Side-chain substitutions in a minibinder against RNA polymerase subunit Rpo4

The site on Rpo4, a DNA-directed RNA polymerase subunit from Thermoprotei, posed a problem of mixed chemistry. Aliphatic side chains and tyrosines lay among polar and charged groups, so a 72-residue minibinder had to cover nonpolar surface without stranding groups that need hydrogen bonds.

Target sequence: MVRKVKDYIDVSNPEALRLLEDIVTKYGLESQVINITLDYLRRYSKVKPEDAEALIKELTSKYGLARITAIQVVNIMPSTPEELQAIISVEKRPFKEEDLKEIVDLLNSHRAKLG

Starting binder: GSSEYDIDINIPFPKEDTPFSDFSDEDLEKYASNLREALKKQLDPDEFDVSVELVKREGLPPSLRIALVRKN

All structures and binding effects described here were predicted by computation, not measured in a laboratory. Each trial modified the best design so far, termed the incumbent. Substituted residues belong to the binder, and the partners they contact belong to the target.

Trial 1, N10M+Y31Q, replaced an asparagine hydrogen-bonded to target D10 and a tyrosine that lay against V33 and bonded to T37. The computed verdict was a loss. M10 touched target Q72 instead, and Q31 had no lasting contact. Either position could have been responsible.

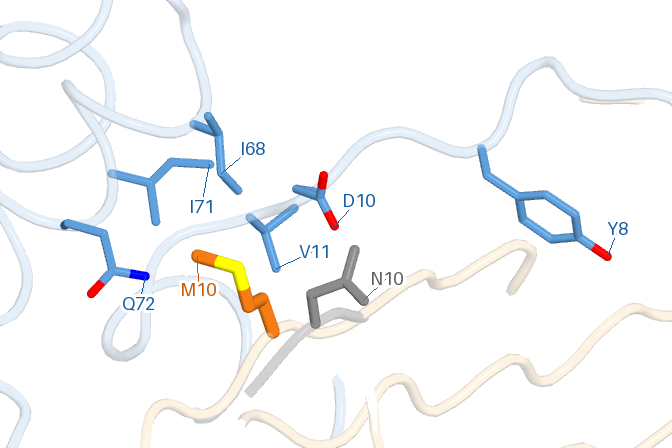
N10M near target Y8, D10 and Q72, with the old side chain gray, the new one orange and target residues blue. Dashes in these pictures mark polar contacts in a single prediction; the text goes by what most predictions agree on, which may be fewer bonds.

Trial 2, T18D+Q42D, changed a threonine resting on target Y40 and Y44 and a glutamine that touched L29 and bonded to the E30 backbone. Swapping in the aspartates left predicted binding about equal, and the incumbent stayed. In a shifted pose, D42 added hydrogen bonds to target S31 while D18 only grazed the surface, so the effects may have cancelled.

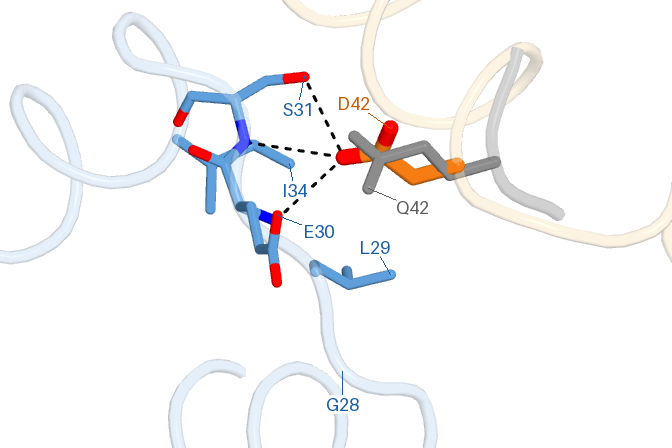
Q42D beside target L29, E30 and S31.

In trial 3, P14Y+R57E altered a proline that brushed target Y40 and an arginine that formed a salt bridge with D10 and touched I68. The pair was predicted to be roughly neutral and was not kept. Y14 engaged target Y40, Y44, Q72, N75 and I76, perhaps compensating for E57, which lost the arginine's contacts.

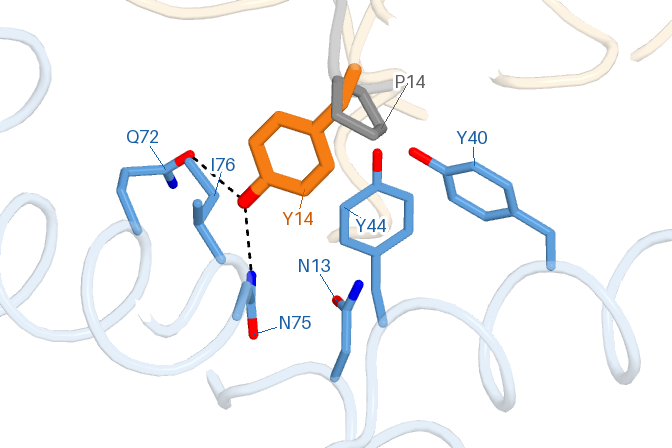
P14Y among target Y40, Y44, Q72, N75 and I76.

Trial 4, I9W+P12V, involved an isoleucine against target A16 and a proline that touched Q72 and bonded through its backbone to Y40. The variant showed essentially unchanged modelled binding and was set aside. W9 spread over target V11, A16, L19 and L20, while V12 kept the backbone bond but left Q72. Broader nonpolar coverage brought no net benefit.

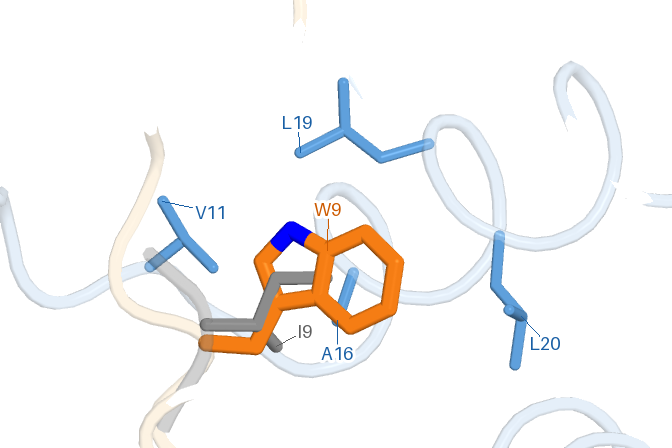
I9W with target V11, A16, L19 and L20.

Trial 5, L35K+L43A, replaced leucines lying against target V33 and I34 and against Y27 and L29, respectively. The effect was a large fall in predicted affinity. No reliable bound arrangement emerged. Placing a charge on nonpolar surface while shortening another hydrophobic side chain plausibly undermined this patch.

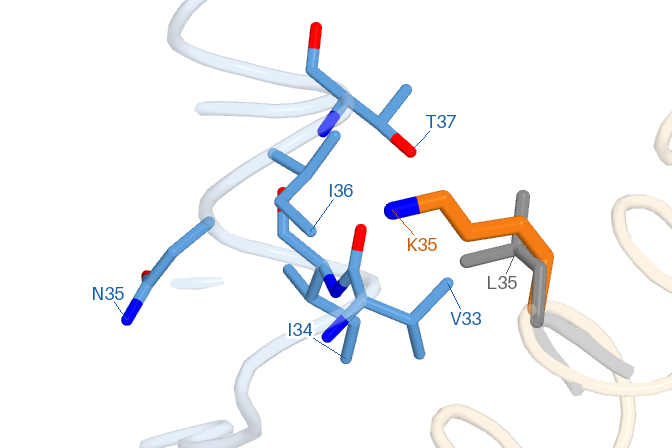
L35K superimposed on the earlier design's pose, near target V33, I34 and T37.

In trial 6, E4K+A38G changed a glutamate that grazed target K26 and a helical alanine touching I34. The calculation returned a loss. K4 found no stable partner, and G38 merely brushed target S31. Glycine may have cost both packing and helix stability, although the charge reversal could also have contributed.

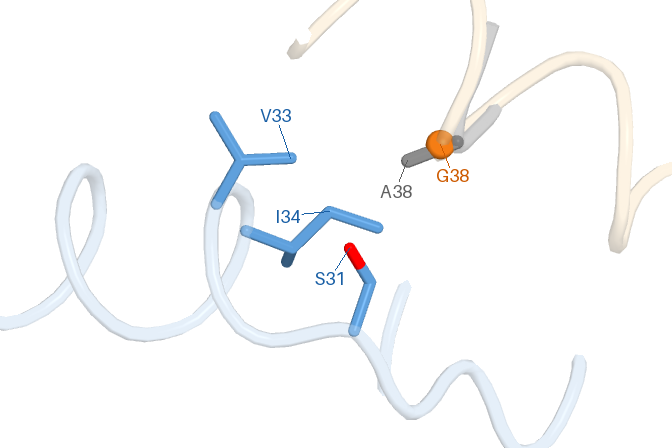
A38G near target S31, V33 and I34.

Trial 7, Q42Y+R57F, exchanged the glutamine at target L29 and E30 and the arginine at D10 and I68. Introducing the aromatics gave a weaker predicted binder. Y42 retained the bond to the target E30 backbone, but binder L43 lost L29. F57 still touched I68 without the salt bridge. Crowding and lost charge pairing were both plausible causes.

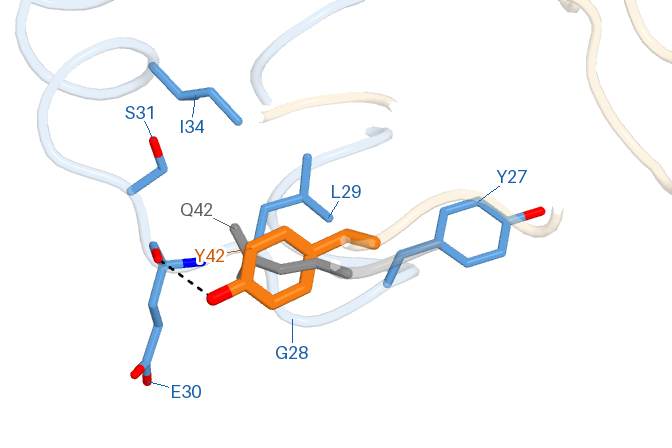
Q42Y beside target Y27, L29 and E30.

Trial 8, I7V+E16Y, altered an isoleucine against target L19 and I23 and a glutamate at the fringe of Y44, K46 and I76. Relative to the incumbent, which was retained, the change was expected to be about neutral. V7 lost I23, while the Y16 backbone bonded to Y44 and binder P19 reached Y40, suggesting an even trade.

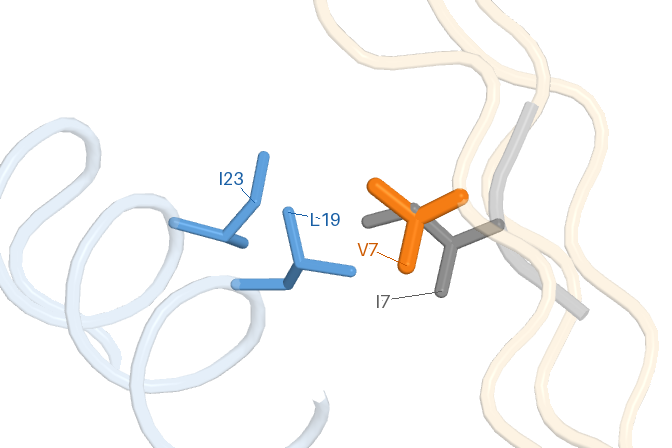
I7V with target L19 and I23.

In trial 9, Q42D+R65P changed the glutamine at target L29 and E30 and an arginine that skimmed Y8. This variant showed similar computed binding and was not adopted. D42 again added bonds to target S31, and P65 lay against V5 and Y8. The contacts did not explain why these additions yielded no gain.

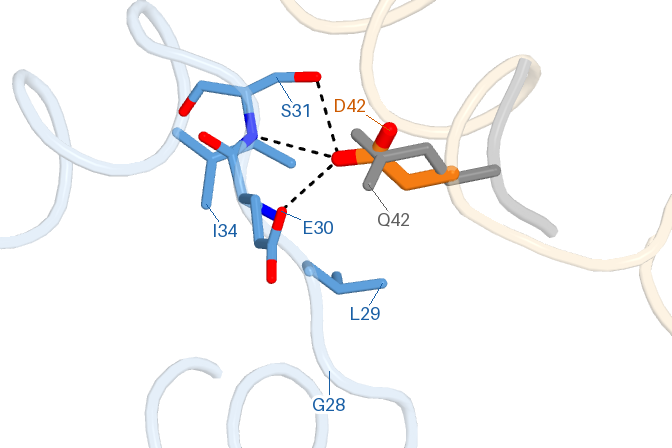
Q42D near target L29, E30 and S31.

Trial 10, P14D+K15Q, replaced the proline bordering target Y40 and a lysine with no persistent contact. Together they raised predicted affinity, and the variant became the incumbent. D14 bonded to target N75 and, through its backbone, to Y40. Q15 rested on Y40 and Y44 and bonded to the N75 backbone. The pair probably anchored a little-used stretch of loop, though their contributions were not separated.

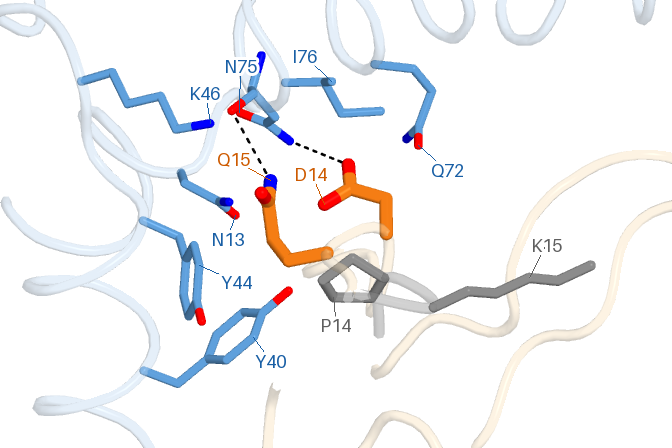
P14D+K15Q among target Y40, Y44 and N75.

Trial 11, E47F+R57D, changed a glutamate hydrogen-bonded to target Y27 and the arginine that now bonded to Y8 as well as pairing with D10. The modelled result was a loss. Neither new residue held a contact, the pose moved, and binder N10 parted from target D10. Repulsion between D57 and that aspartate may have compounded the missing bonds.

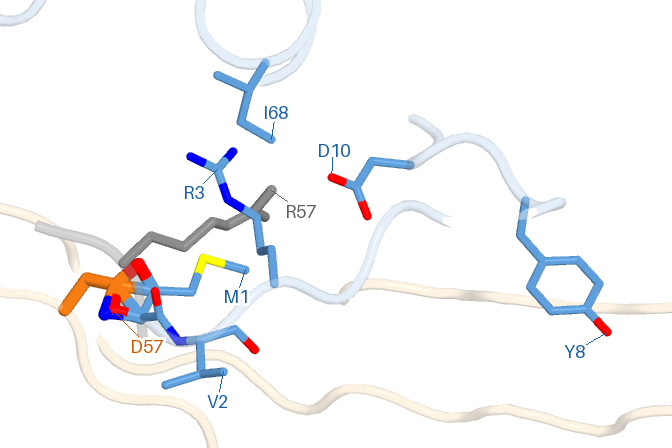
R57D near target Y8, D10 and I68.

In trial 12, F20N+Y31E replaced a phenylalanine on target Y40 and the tyrosine that covered V33 and I36 and bonded to T37. The exchange left a far weaker predicted binder. The complex could not be placed with confidence, presumably because smaller polar side chains were poor replacements for rings covering nonpolar surface.

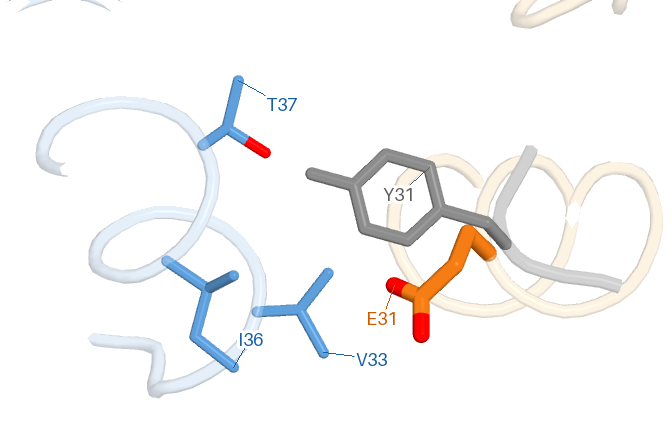
Y31E with target V33, I36 and T37.

Trial 13, T18W+Y31M, altered the same tyrosine and the threonine against target Y40 and Y44. The combination was predicted to be strongly detrimental. Again no dependable pose was found. Methionine lacks the tyrosine hydroxyl and tryptophan may have been too bulky, but neither explanation was tested alone.

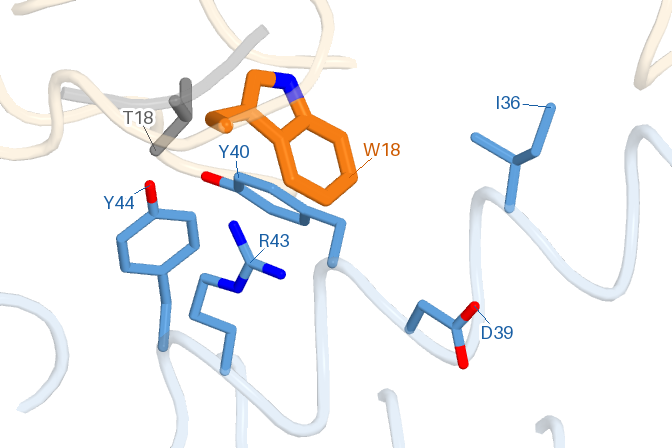
T18W near target Y40, R43 and Y44.

Trial 14, L35Y+E58Y, changed the leucine on target V33 and I34 and a glutamate without a regular partner. The variant showed poorer computed binding. Y35 additionally reached target T37 and Y58 remained unengaged, while binder A38 and L68 lost I34 and I23, respectively. The larger ring at position 35 may have disturbed the surrounding fit.

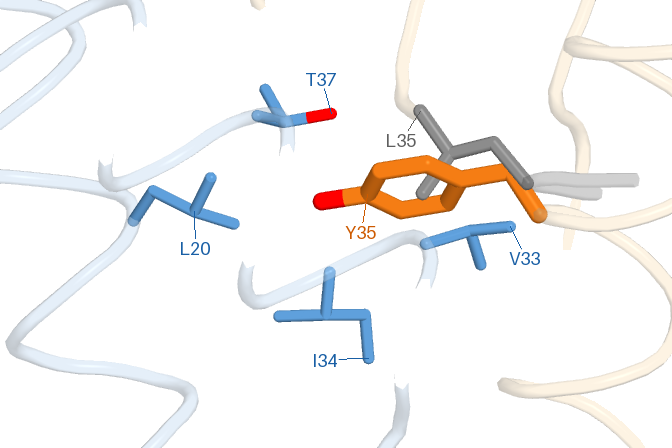
L35Y among target V33, I34 and T37.

In trial 15, Q42F+F48I replaced the glutamine at target L29 and E30 and a phenylalanine against Y27. Their effect was to lower predicted affinity. Both new residues kept those neighbours, but F42 could not hydrogen-bond to the E30 backbone, and binder I7 lost L19. As with Q42Y, binder L43 left L29, suggesting that a ring fitted poorly at position 42.

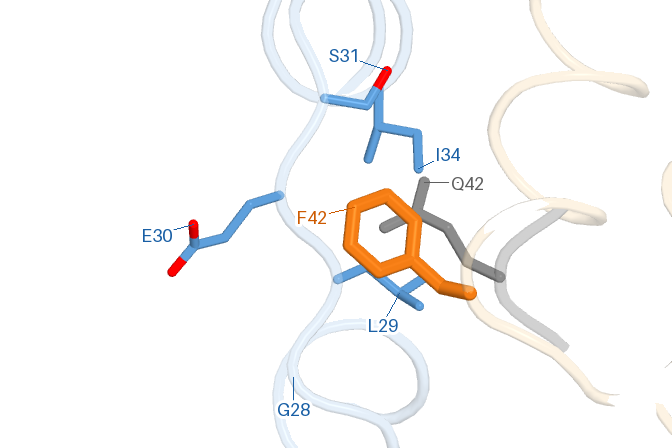
Q42F beside target L29, E30 and S31.

Trial 16, D8N+L60Y, altered an aspartate that touched target Y8 and paired backbone to backbone with I9, and a leucine on I68. The computed verdict was a gain, and both substitutions joined the incumbent. N8 kept target Y8 and bonded to the D7 backbone, while Y60 covered I68, T69 and V90 and bonded to T69. The tyrosine's reach, the removal of a charge near acidic target residues, or both could have helped.

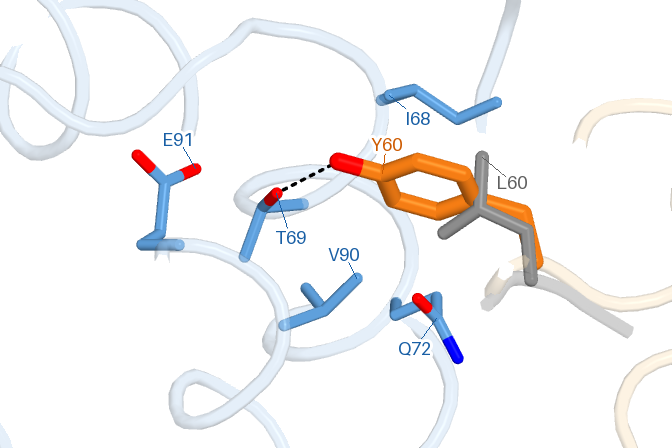
L60Y with target I68, T69 and V90.

Trial 17, R57S+Y60L, replaced the arginine at target Y8, D10 and I68 and the tyrosine at I68, T69 and V90. Swapping in the smaller residues weakened predicted binding. The binder shifted, S57 held no contact, and L60 touched only V90. The lost salt bridge and tyrosine contacts were both likely contributors.

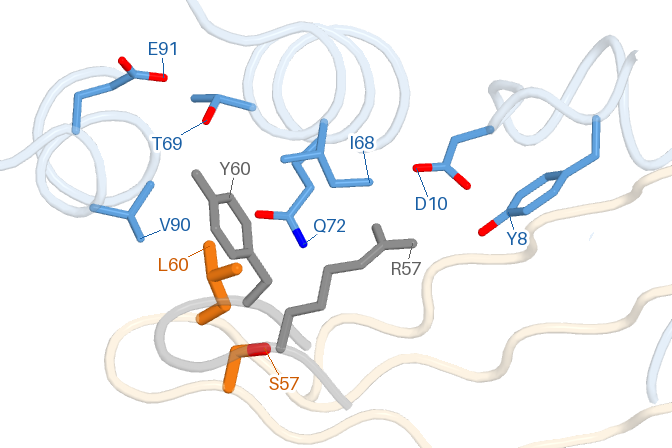
R57S+Y60L near target Y8, D10, I68, T69 and V90.

In trial 18, T18D+Y60E changed that tyrosine again, along with the threonine on target Y40 and Y44. Relative to the incumbent, the pair was expected to be detrimental. D18 kept both partners, whereas E60 retained only I68. Because T18D had appeared in a neutral pair, position 60 seemed the likelier cause, although the backgrounds differed.

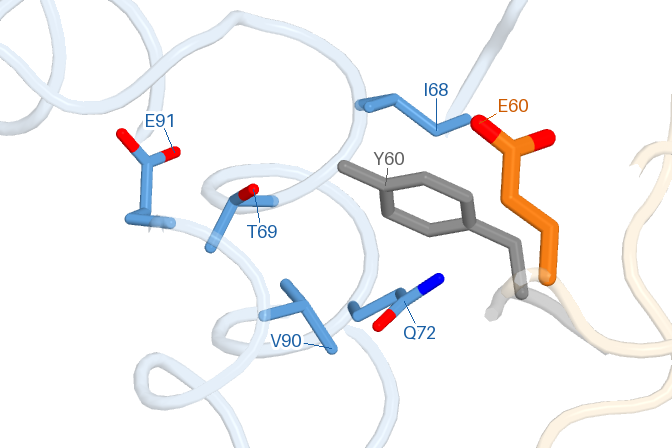
Y60E near target I68, T69, V90 and E91.

Trial 19, D14E+L43E, altered the aspartate bonded to target N13, Y40 and N75 and the leucine against Y27 and L29. The variant showed poorer modelled binding. The pose changed, and neither glutamate maintained a contact. The extra methylene at position 14 may have spoiled the hydrogen-bond geometry, and a charge at 43 probably suited its nonpolar neighbours badly.

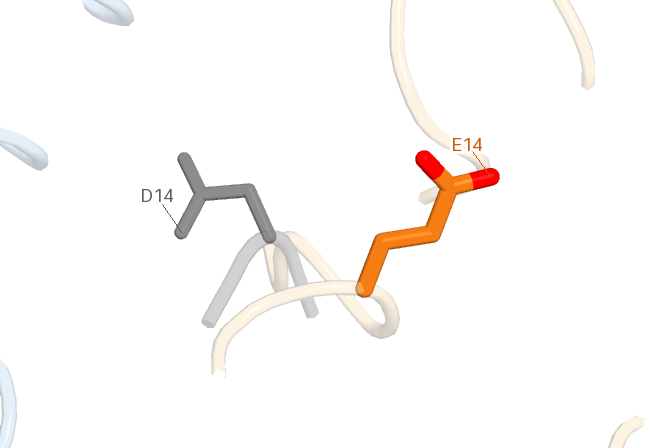
D14E with the previous binder superimposed on the new pose and no target residue near enough to draw.

The best design overall came from trial 16. It carried D8N+P14D+K15Q+L60Y and was predicted to bind better than the starting design, with a confidently modelled interface.

Final binder: GSSEYDININIPFDQEDTPFSDFSDEDLEKYASNLREALKKQLDPDEFDVSVELVKREGYPPSLRIALVRKN

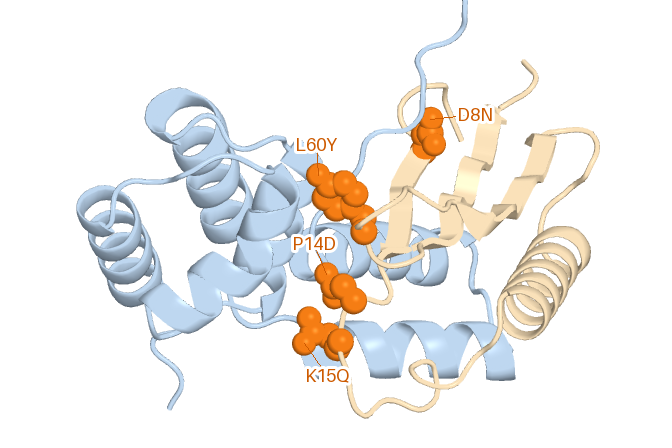
The final complex, with the target pale blue, the binder pale orange and side chains that differ from the start as orange spheres.

Taken together, the predictions favored a hydrophobic centre bordered by well-fitted polar groups, although paired substitutions left each single assignment an inference. The centre called for leucines at binder positions 35 and 43, against target V33, I34, Y27 and L29, and for aromatic rings at 20 and 48, against target Y40 and Y27. Tyrosine was preferred at 31, where it combined packing with hydrogen bonding to target T37. At the borders, the models favored aspartate at 14 with glutamine at 15 for target Y40, Y44 and N75, and tyrosine at 60 for target I68, T69 and V90, accompanied by asparagine at 8. They also supported glutamine or aspartate at 42 for the target E30 backbone, and keeping binder N10 and R57 opposite target D10, although one variant lost R57 without a net penalty.

The changes to avoid, by these predictions, were charges at binder positions 35 and 43, replacement of Y31 or Y60, glycine at 38, and bulky rings at 18, 35 or 42. Added contact alone did not ensure better predicted binding, and both successful pairs formed new hydrogen bonds while leaving the hydrophobic centre largely intact.